Side-chain edits in a nanobody designed against a DUF3617 family protein

The target was a DUF3617 family protein from Oxalobacteraceae, or possibly one domain of it. The site comprised several strands, rich in charged and aromatic residues, and neighbouring loops that included the C-terminal tail.

Target sequence: MKHTFIALPFIAAFTALAHGASAWEWILRPADMKYVIYGGELGDPYTPTSHDVHAAFYIRGQAAKEMFKAMGPDKKSECFIEKDGRIREKEHVTCRFRPSQGYECDFGFDLTTGKSIGGSIC

Starting nanobody sequence: QVQLVESGGGLVQPGGSLRLSCAASGFTISKRIMSWVRQAPGEGFEWVSSISLSGKARDGDSAKGRFTTSRDDAKNTLYLQMSNLQPEDTGVYYCATTDFGGFDFDSYSWGQGTQVTVSS

A model of the two together, with the target as the first chain:
Amino acid sequence: MKHTFIALPFIAAFTALAHGASAWEWILRPADMKYVIYGGELGDPYTPTSHDVHAAFYIRGQAAKEMFKAMGPDKKSECFIEKDGRIREKEHVTCRFRPSQGYECDFGFDLTTGKSIGGSIC
Amino acid sequence: QVQLVESGGGLVQPGGSLRLSCAASGFTISKRIMSWVRQAPGEGFEWVSSISLSGKARDGDSAKGRFTTSRDDAKNTLYLQMSNLQPEDTGVYYCATTDFGGFDFDSYSWGQGTQVTVSS
């Protein structure tokens, strides 16, 4: 006999809805992220070397949405011109909301020092 | 609103040349990384070239030695000069831009594309 498995619906996820705002959990979640390793400057990059190497990270989806919500308030920026778009920034972390694309955040590092340098070209 | 409009595609014979244009509006072209991307019939997207903020072009393998990417900041327009075109260059050519570093198809704003057909 082959194994028969019946998947039950997940109901327990909503048992804390009455307490929703207090139901924080410290768990790792998957994220939609892309990256680039580069030398020079992000807008004029070249092949990295051991003495000139940076990383930029671009995150989307739920992680970006949560970061955006934590980084209020909204700011004005001449570099972000999307109609009904919103932008939030803290030092070198930038998050954007575009109605057509959703939430996106960027950040980056100088890999020779570990210092934050951002992930946006503007 | 960011808008990109490609033009200049058409039918050419092998060995021929075409100049593609991408008119940009809603942003300053020299403040973003601009790229050319193409898609052959039934194939995925292929990066053709990008131009940096300082105007330095970087070419994909298929473009090296044959295509030149440039921009005219006064006209807010990106160009792709293609020479020695071959049948395998046939496809739809798209102009794309992002305010992120590097190339990432998912984060780019895209034009509608212009058809390039190379056949005898």

Residues were numbered sequentially along each chain, without an antibody numbering scheme. All structures and binding effects were computed rather than measured. At the start, the binder's CDR1 lay near target Cys79, CDR2 ran along target Gly43 to Pro45, and CDR3 reached the charged strands and tail. Each variant was made from, and compared with, the best design so far, called the parent.

After the CDR2 edit of arginine 58 to phenylalanine, the binder showed a predicted gain in affinity. The arginine had hydrogen-bonded to the backbone of target Pro45, whereas the phenylalanine packed against that proline. An aromatic face probably suited the nonpolar proline ring better. Although binder Arg32 lost its hydrogen bond to target Cys79, this variant became the parent.

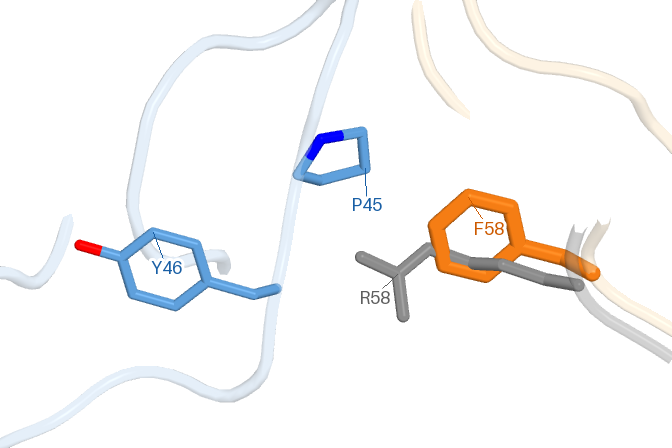
Arginine 58 to phenylalanine near target Pro45 and Tyr46, with the old side chain gray, the new one orange and target residues blue. In every panel, a dashed line is a polar contact in that particular model; only those that persist from model to model count as bonds in the text.

With aspartate 106 to glutamate in CDR3, the modelled hold on the target was essentially unchanged. Both acids formed salt bridges with target Lys34 and Arg60, whose flexible side chains could presumably accommodate either length. The parent was kept.

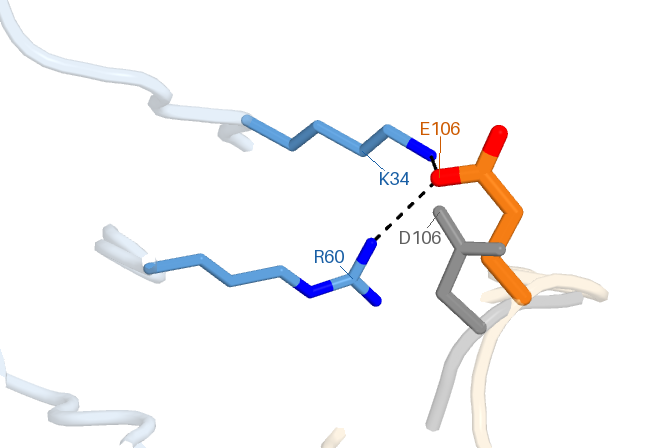
Aspartate 106 to glutamate near target Lys34 and Arg60.

The variant with arginine 32 to glutamate in CDR1 and leucine 53 to alanine in CDR2 was predicted to be a much weaker binder. No reliable pose emerged. Binder Arg32 had only grazed the target, but Leu53 had paired backbones with target Gly43 and packed against Gly43 and Ile121. Removing that nonpolar bulk was a plausible cause, though the edits were not separated.

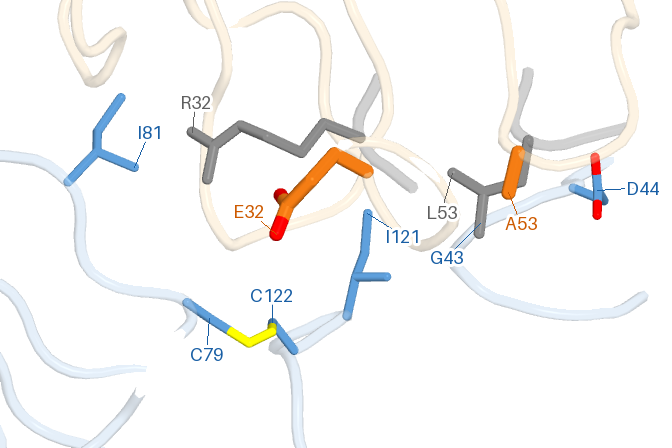
Leucine 53 to alanine and arginine 32 to glutamate near target Gly43, Cys79, Ile81 and Ile121.

Serine 52 to glutamate in CDR2, applied with serine 107 to alanine in CDR3, yielded a far looser binder in the model. Again the complex could not be placed with confidence. Binder Ser107 had made little contact, whereas Ser52 had hydrogen-bonded to and packed against target Asp44. A longer, acidic side chain there probably crowded and repelled the aspartate.

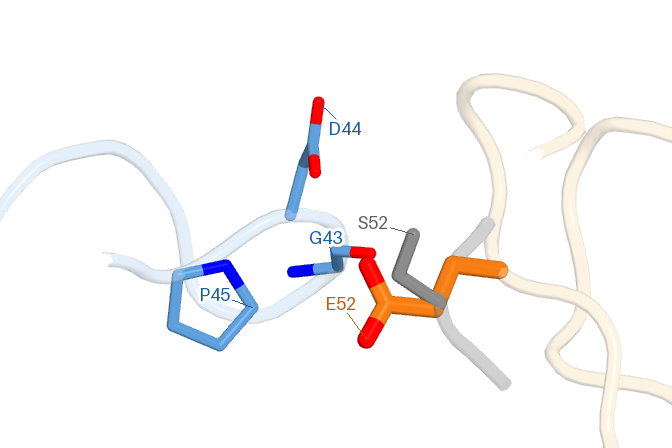
Serine 52 to glutamate near target Gly43, Asp44 and Pro45.

The variant with aspartate 99 to threonine and serine 107 to phenylalanine, both in CDR3, was expected to bind more weakly. Binder Asp99 had formed salt bridges with target Arg96 and Arg98 and paired backbones with Ile121. Threonine kept none of these, the pose shifted, and the new phenylalanine only brushed target Ile81. The missing charge pairing may have let the loop slip.

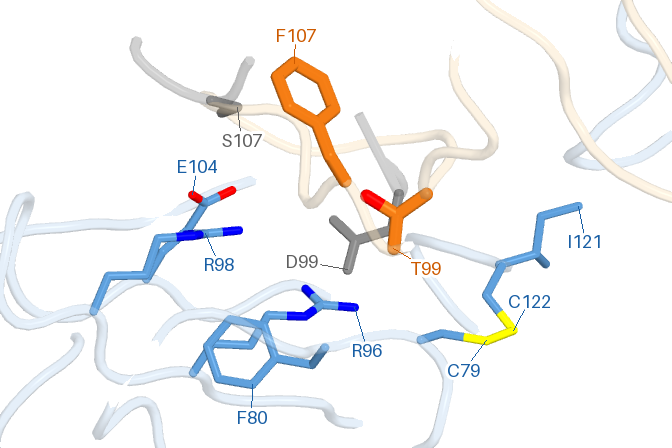
Aspartate 99 to threonine and serine 107 to phenylalanine near target Arg96, Arg98, Glu104 and Ile121.

For lysine 56 to arginine in CDR2 with serine 107 to phenylalanine, the model expected binding to rise. The lysine had scarcely reached target Pro45. Arginine, with its broad, hydrogen-rich guanidinium group, formed a salt bridge with target Asp44, hydrogen-bonded to the backbone of Asp44 and Pro45, and packed on Tyr46. Binder Phe107 now rested on target Arg60 and Glu104. Despite losses elsewhere, including binder Asp99's bridge to target Arg98, both edits were carried forward.

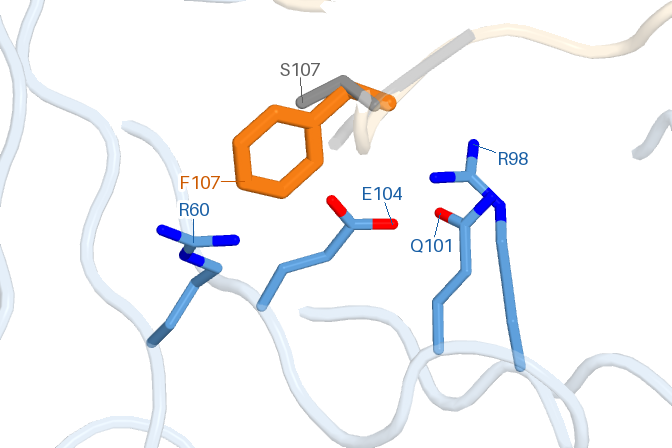
Serine 107 to phenylalanine near target Arg60, Arg98, Gln101 and Glu104.

After threonine 28 to isoleucine in CDR1 and aspartate 99 to asparagine, the binder showed a large predicted loss in affinity. Neither residue at position 28 made steady contact. Asparagine resembled aspartate in shape but lacked its charge, and it merely packed on target Ser120, giving up the Arg96 salt bridge and Ile121 backbone pairing. The pose shifted, suggesting that the acid had helped to position CDR3.

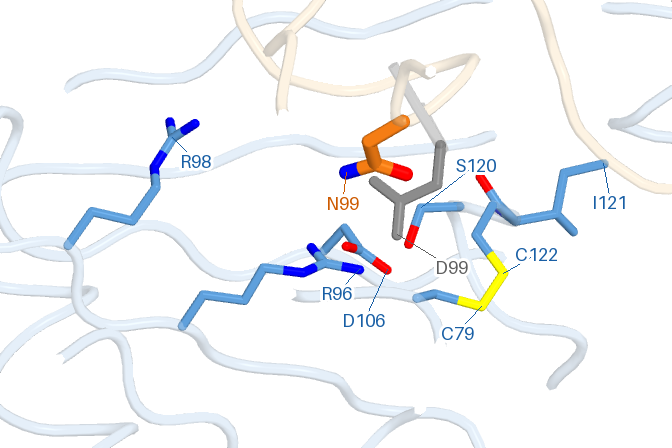
Aspartate 99 to asparagine near target Arg96, Ser120 and Ile121.

With phenylalanine 107 to aspartate, the computed hold on the target stayed about the same, and the parent was retained. The ring's packing on target Arg60 and Glu104 gave way to a glancing contact with Gln101. That packing therefore seemed dispensable, which pointed indirectly to binder Arg56 as the main source of the earlier gain.

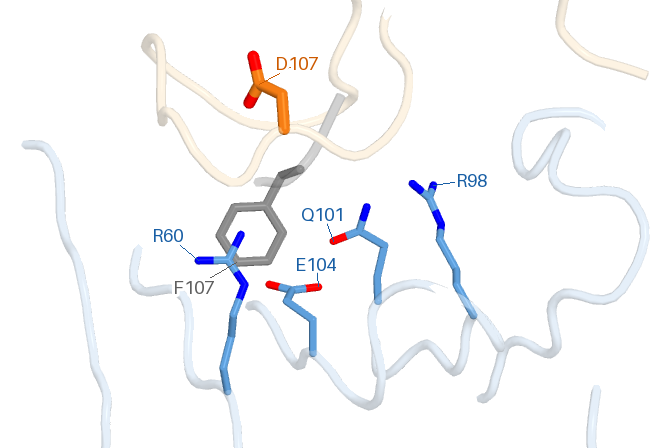
Phenylalanine 107 to aspartate near target Arg60, Gln101 and Glu104.

The variant with arginine 32 to lysine and leucine 53 to phenylalanine was predicted to be the weaker binder. In this parent, Arg32 hydrogen-bonded to the backbone of target Cys79 and packed on Ile81, while lysine made no steady contact. Binder Phe53 kept the leucine's contacts with target Gly43 and Ile121. The visible loss thus lay at position 32, although a cost from the larger ring could not be excluded.

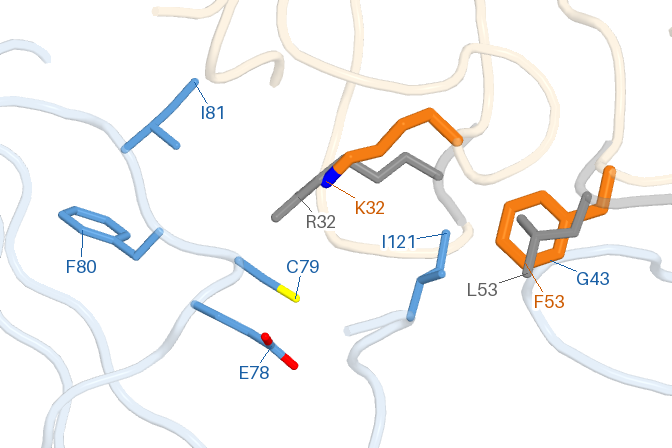
Leucine 53 to phenylalanine and arginine 32 to lysine near target Gly43, Cys79, Ile81 and Ile121.

Serine 54 to alanine in CDR2, together with threonine 98 to phenylalanine in CDR3, yielded a looser predicted binder. Alanine packed on target Asp44 but lacked the hydroxyl that had hydrogen-bonded to it, and binder Arg56 lost its bond to that residue's backbone. Position 98 lost only a faint contact with target Ile121. The weakened polar network around Asp44 offered the likelier explanation.

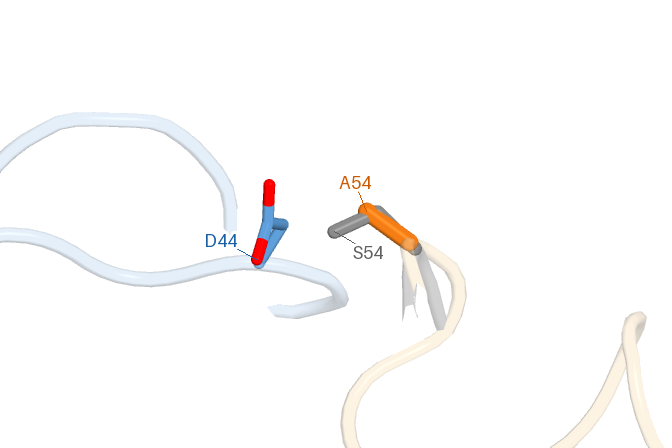
Serine 54 to alanine beside target Asp44.

The variant with arginine 56 to histidine and glycine 101 to proline in CDR3 was expected to bind less tightly. The shorter histidine kept none of the arginine's contacts with target Asp44, Pro45 and Tyr46. Proline, which has no amide hydrogen and restricts the backbone, packed on target Leu42 but lost the glycine's backbone hydrogen bond to target Tyr58. Either loss could have contributed.

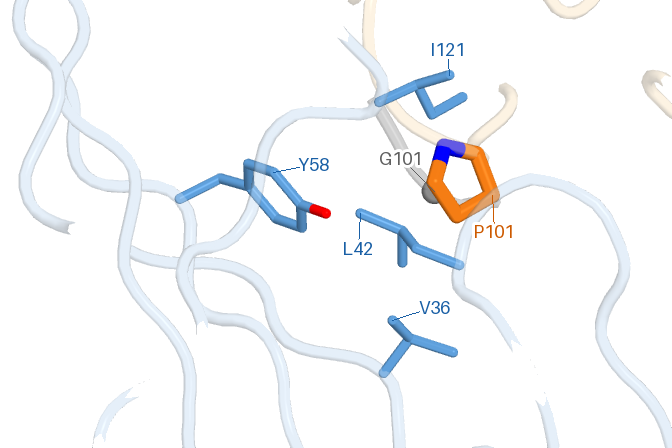
Glycine 101 to proline near target Val36, Leu42, Tyr58 and Ile121.

For aspartate 99 to tyrosine with serine 109 to glycine in CDR3, the model expected binding to hold. Tyrosine gave up the salt bridge but packed on target Cys79, Arg96 and Ser120 and hydrogen-bonded to Ser120. In the shifted pose, binder Phe100 took over the backbone pairing with target Ile121, and position 109 lost only a marginal contact. Aromatic packing apparently compensated for the charge, but the parent was not replaced.

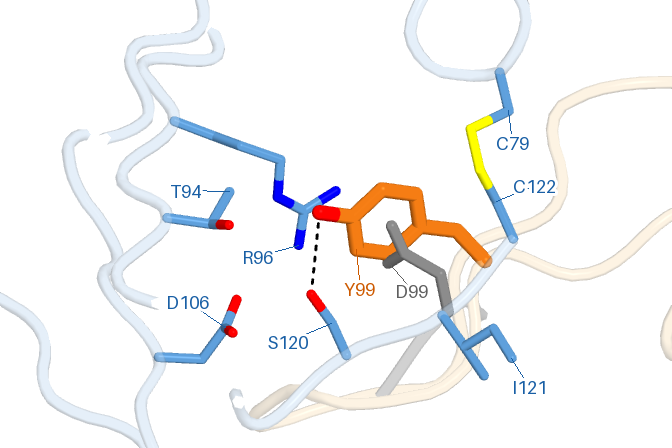
Aspartate 99 to tyrosine near target Cys79, Arg96, Ser120 and Ile121.

After glycine 101 to tyrosine and aspartate 106 to tyrosine, the binder showed a predicted loss in affinity. Binder Tyr101 traded the bond to target Tyr58 for contacts with Leu42, Gly43 and Pro45. Binder Tyr106 traded the salt bridge with target Arg60 for contacts with Arg98 and Glu104. The added bulk seemed to displace the binder, whose Leu53 no longer packed on target Ile121.

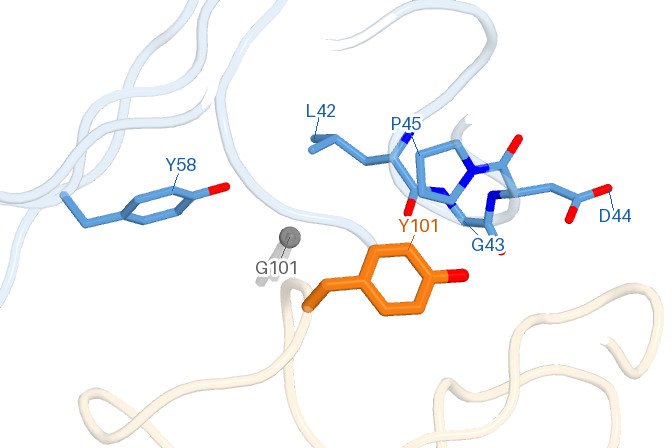
Glycine 101 to tyrosine near target Leu42, Gly43, Pro45 and Tyr58.

With serine 52 to aspartate and glycine 101 to valine, the modelled hold loosened sharply. No dependable pose was found. The first edit put an acid where the serine had bonded to target Asp44, and the second put a branched side chain where the glycine backbone had met target Tyr58. Repulsion and crowding were both plausible.

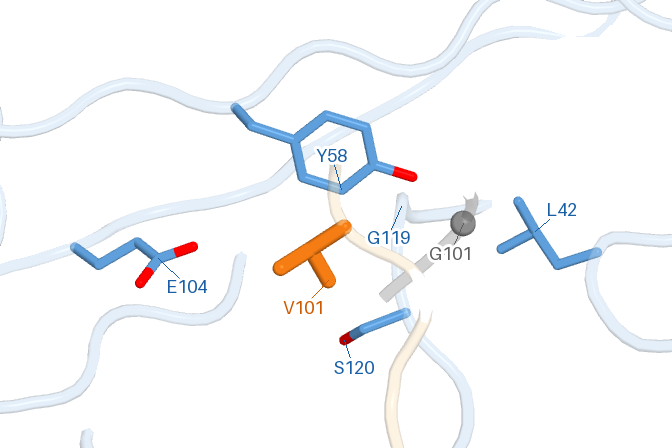
Glycine 101 to valine near target Leu42, Tyr58 and Glu104.

The variant with arginine 32 to serine and arginine 56 to histidine was predicted to be the weaker binder. Neither replacement made steady contact, so position 32 let go of target Cys79 and Ile81, and position 56 of target Asp44 to Tyr46. Both side chains were probably too short to reach.

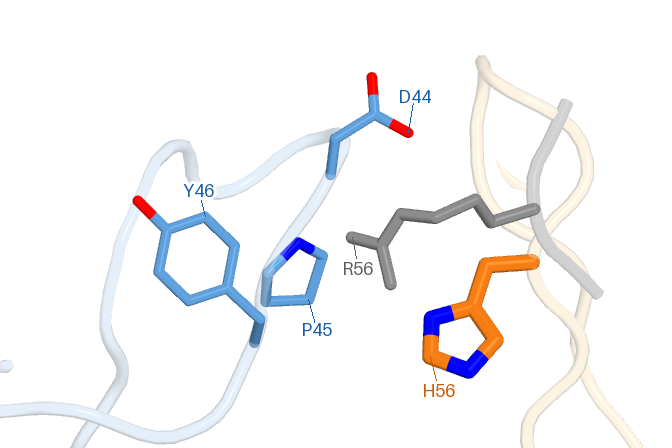
Arginine 56 to histidine near target Asp44, Pro45 and Tyr46.

Threonine 28 to isoleucine with arginine 32 to phenylalanine yielded a tighter predicted binder. Phenylalanine gave up the hydrogen bond to target Cys79 and packed on both Cys79 and Ile81, a nonpolar patch that probably suited the ring. Binder Phe27 also gained packing on target Ile81, and binder Lys31 on target Cys122. Ile28 stayed off the interface, though an indirect contribution remained possible. This variant became the parent.

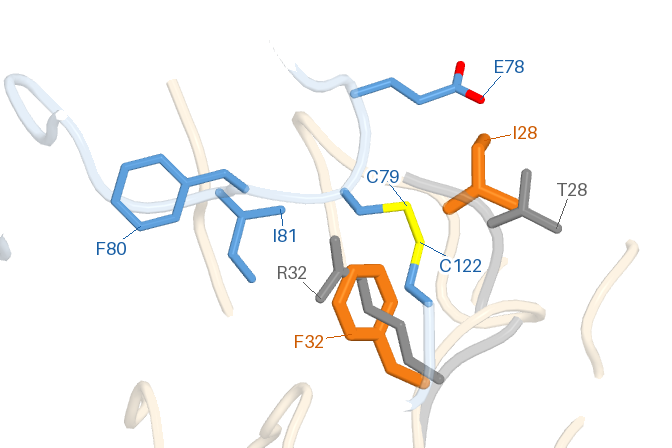
Arginine 32 to phenylalanine and threonine 28 to isoleucine near target Cys79, Ile81 and Cys122.

The variant with aspartate 99 to leucine and glycine 102 to aspartate in CDR3 was expected to bind far more weakly. Leucine made only slight contact where the aspartate had bridged to target Arg96 and hydrogen-bonded to the backbone of Ile121 and Cys122. The new binder Asp102 sat close to target Glu104, so repulsion probably compounded that loss.

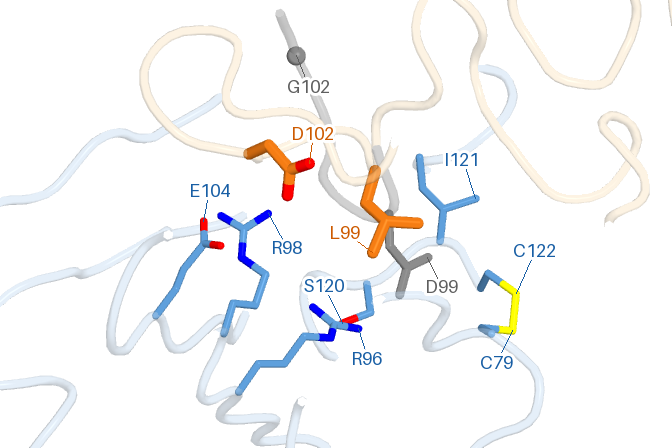
Aspartate 99 to leucine and glycine 102 to aspartate near target Arg96, Glu104, Ile121 and Cys122.

For serine 52 to arginine with leucine 53 to tyrosine, the model expected binding to fall steeply. It gave no trustworthy pose. Although arginine complemented the charge of target Asp44, these larger side chains may not have fitted where serine and leucine had lain against target Asp44, Gly43 and Ile121.

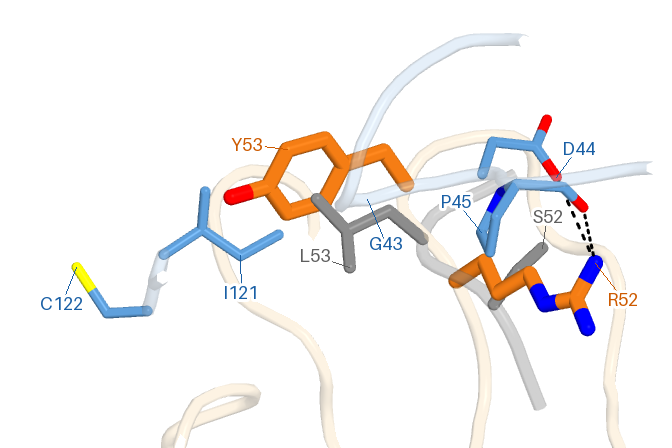
Leucine 53 to tyrosine and serine 52 to arginine near target Gly43, Asp44 and Ile121.

The best design overall carried Ile28, Phe32, Arg56, Phe58 and Phe107. It was predicted to bind far better than the start, with moderate confidence in its interface.

Final nanobody sequence: QVQLVESGGGLVQPGGSLRLSCAASGFIISKFIMSWVRQAPGEGFEWVSSISLSGRAFDGDSAKGRFTTSRDDAKNTLYLQMSNLQPEDTGVYYCATTDFGGFDFDFYSWGQGTQVTVSS

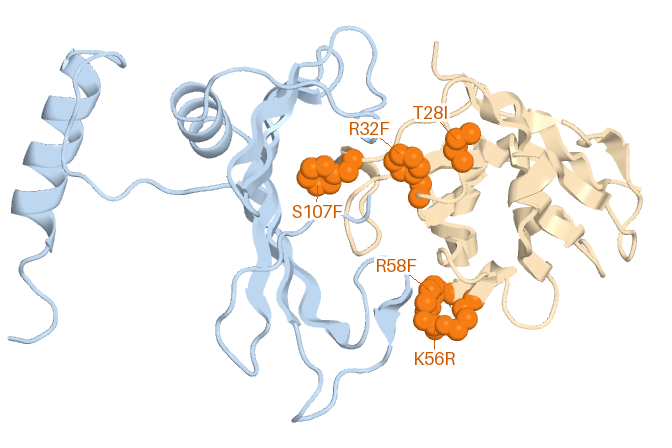
The final complex, with the target pale blue, the binder pale orange and side chains that differ from the start as orange spheres.

The predictions favored surrounding target Asp44 with small hydroxyl side chains at binder positions 52 and 54 and a far-reaching arginine at 56. They favored nonpolar packing nearby, with phenylalanine 58 on target Pro45, leucine 53 on Gly43 and Ile121, and phenylalanine 32 on Cys79 and Ile81. In CDR3, they favored aspartate 99 against target Arg96 and the tail, glycine 101 beside target Tyr58, and an acid at 106 facing target Arg60. Tyrosine 99 was tolerated in a shifted pose, and position 107 accepted either a ring or an acid.

The predictions disfavored charged or large residues at binder position 52, histidine at 56, threonine, asparagine or leucine at 99, added bulk at 101, and an acid at 102 near target Glu104. These cautions came from paired edits, so the share of each edit remained an inference.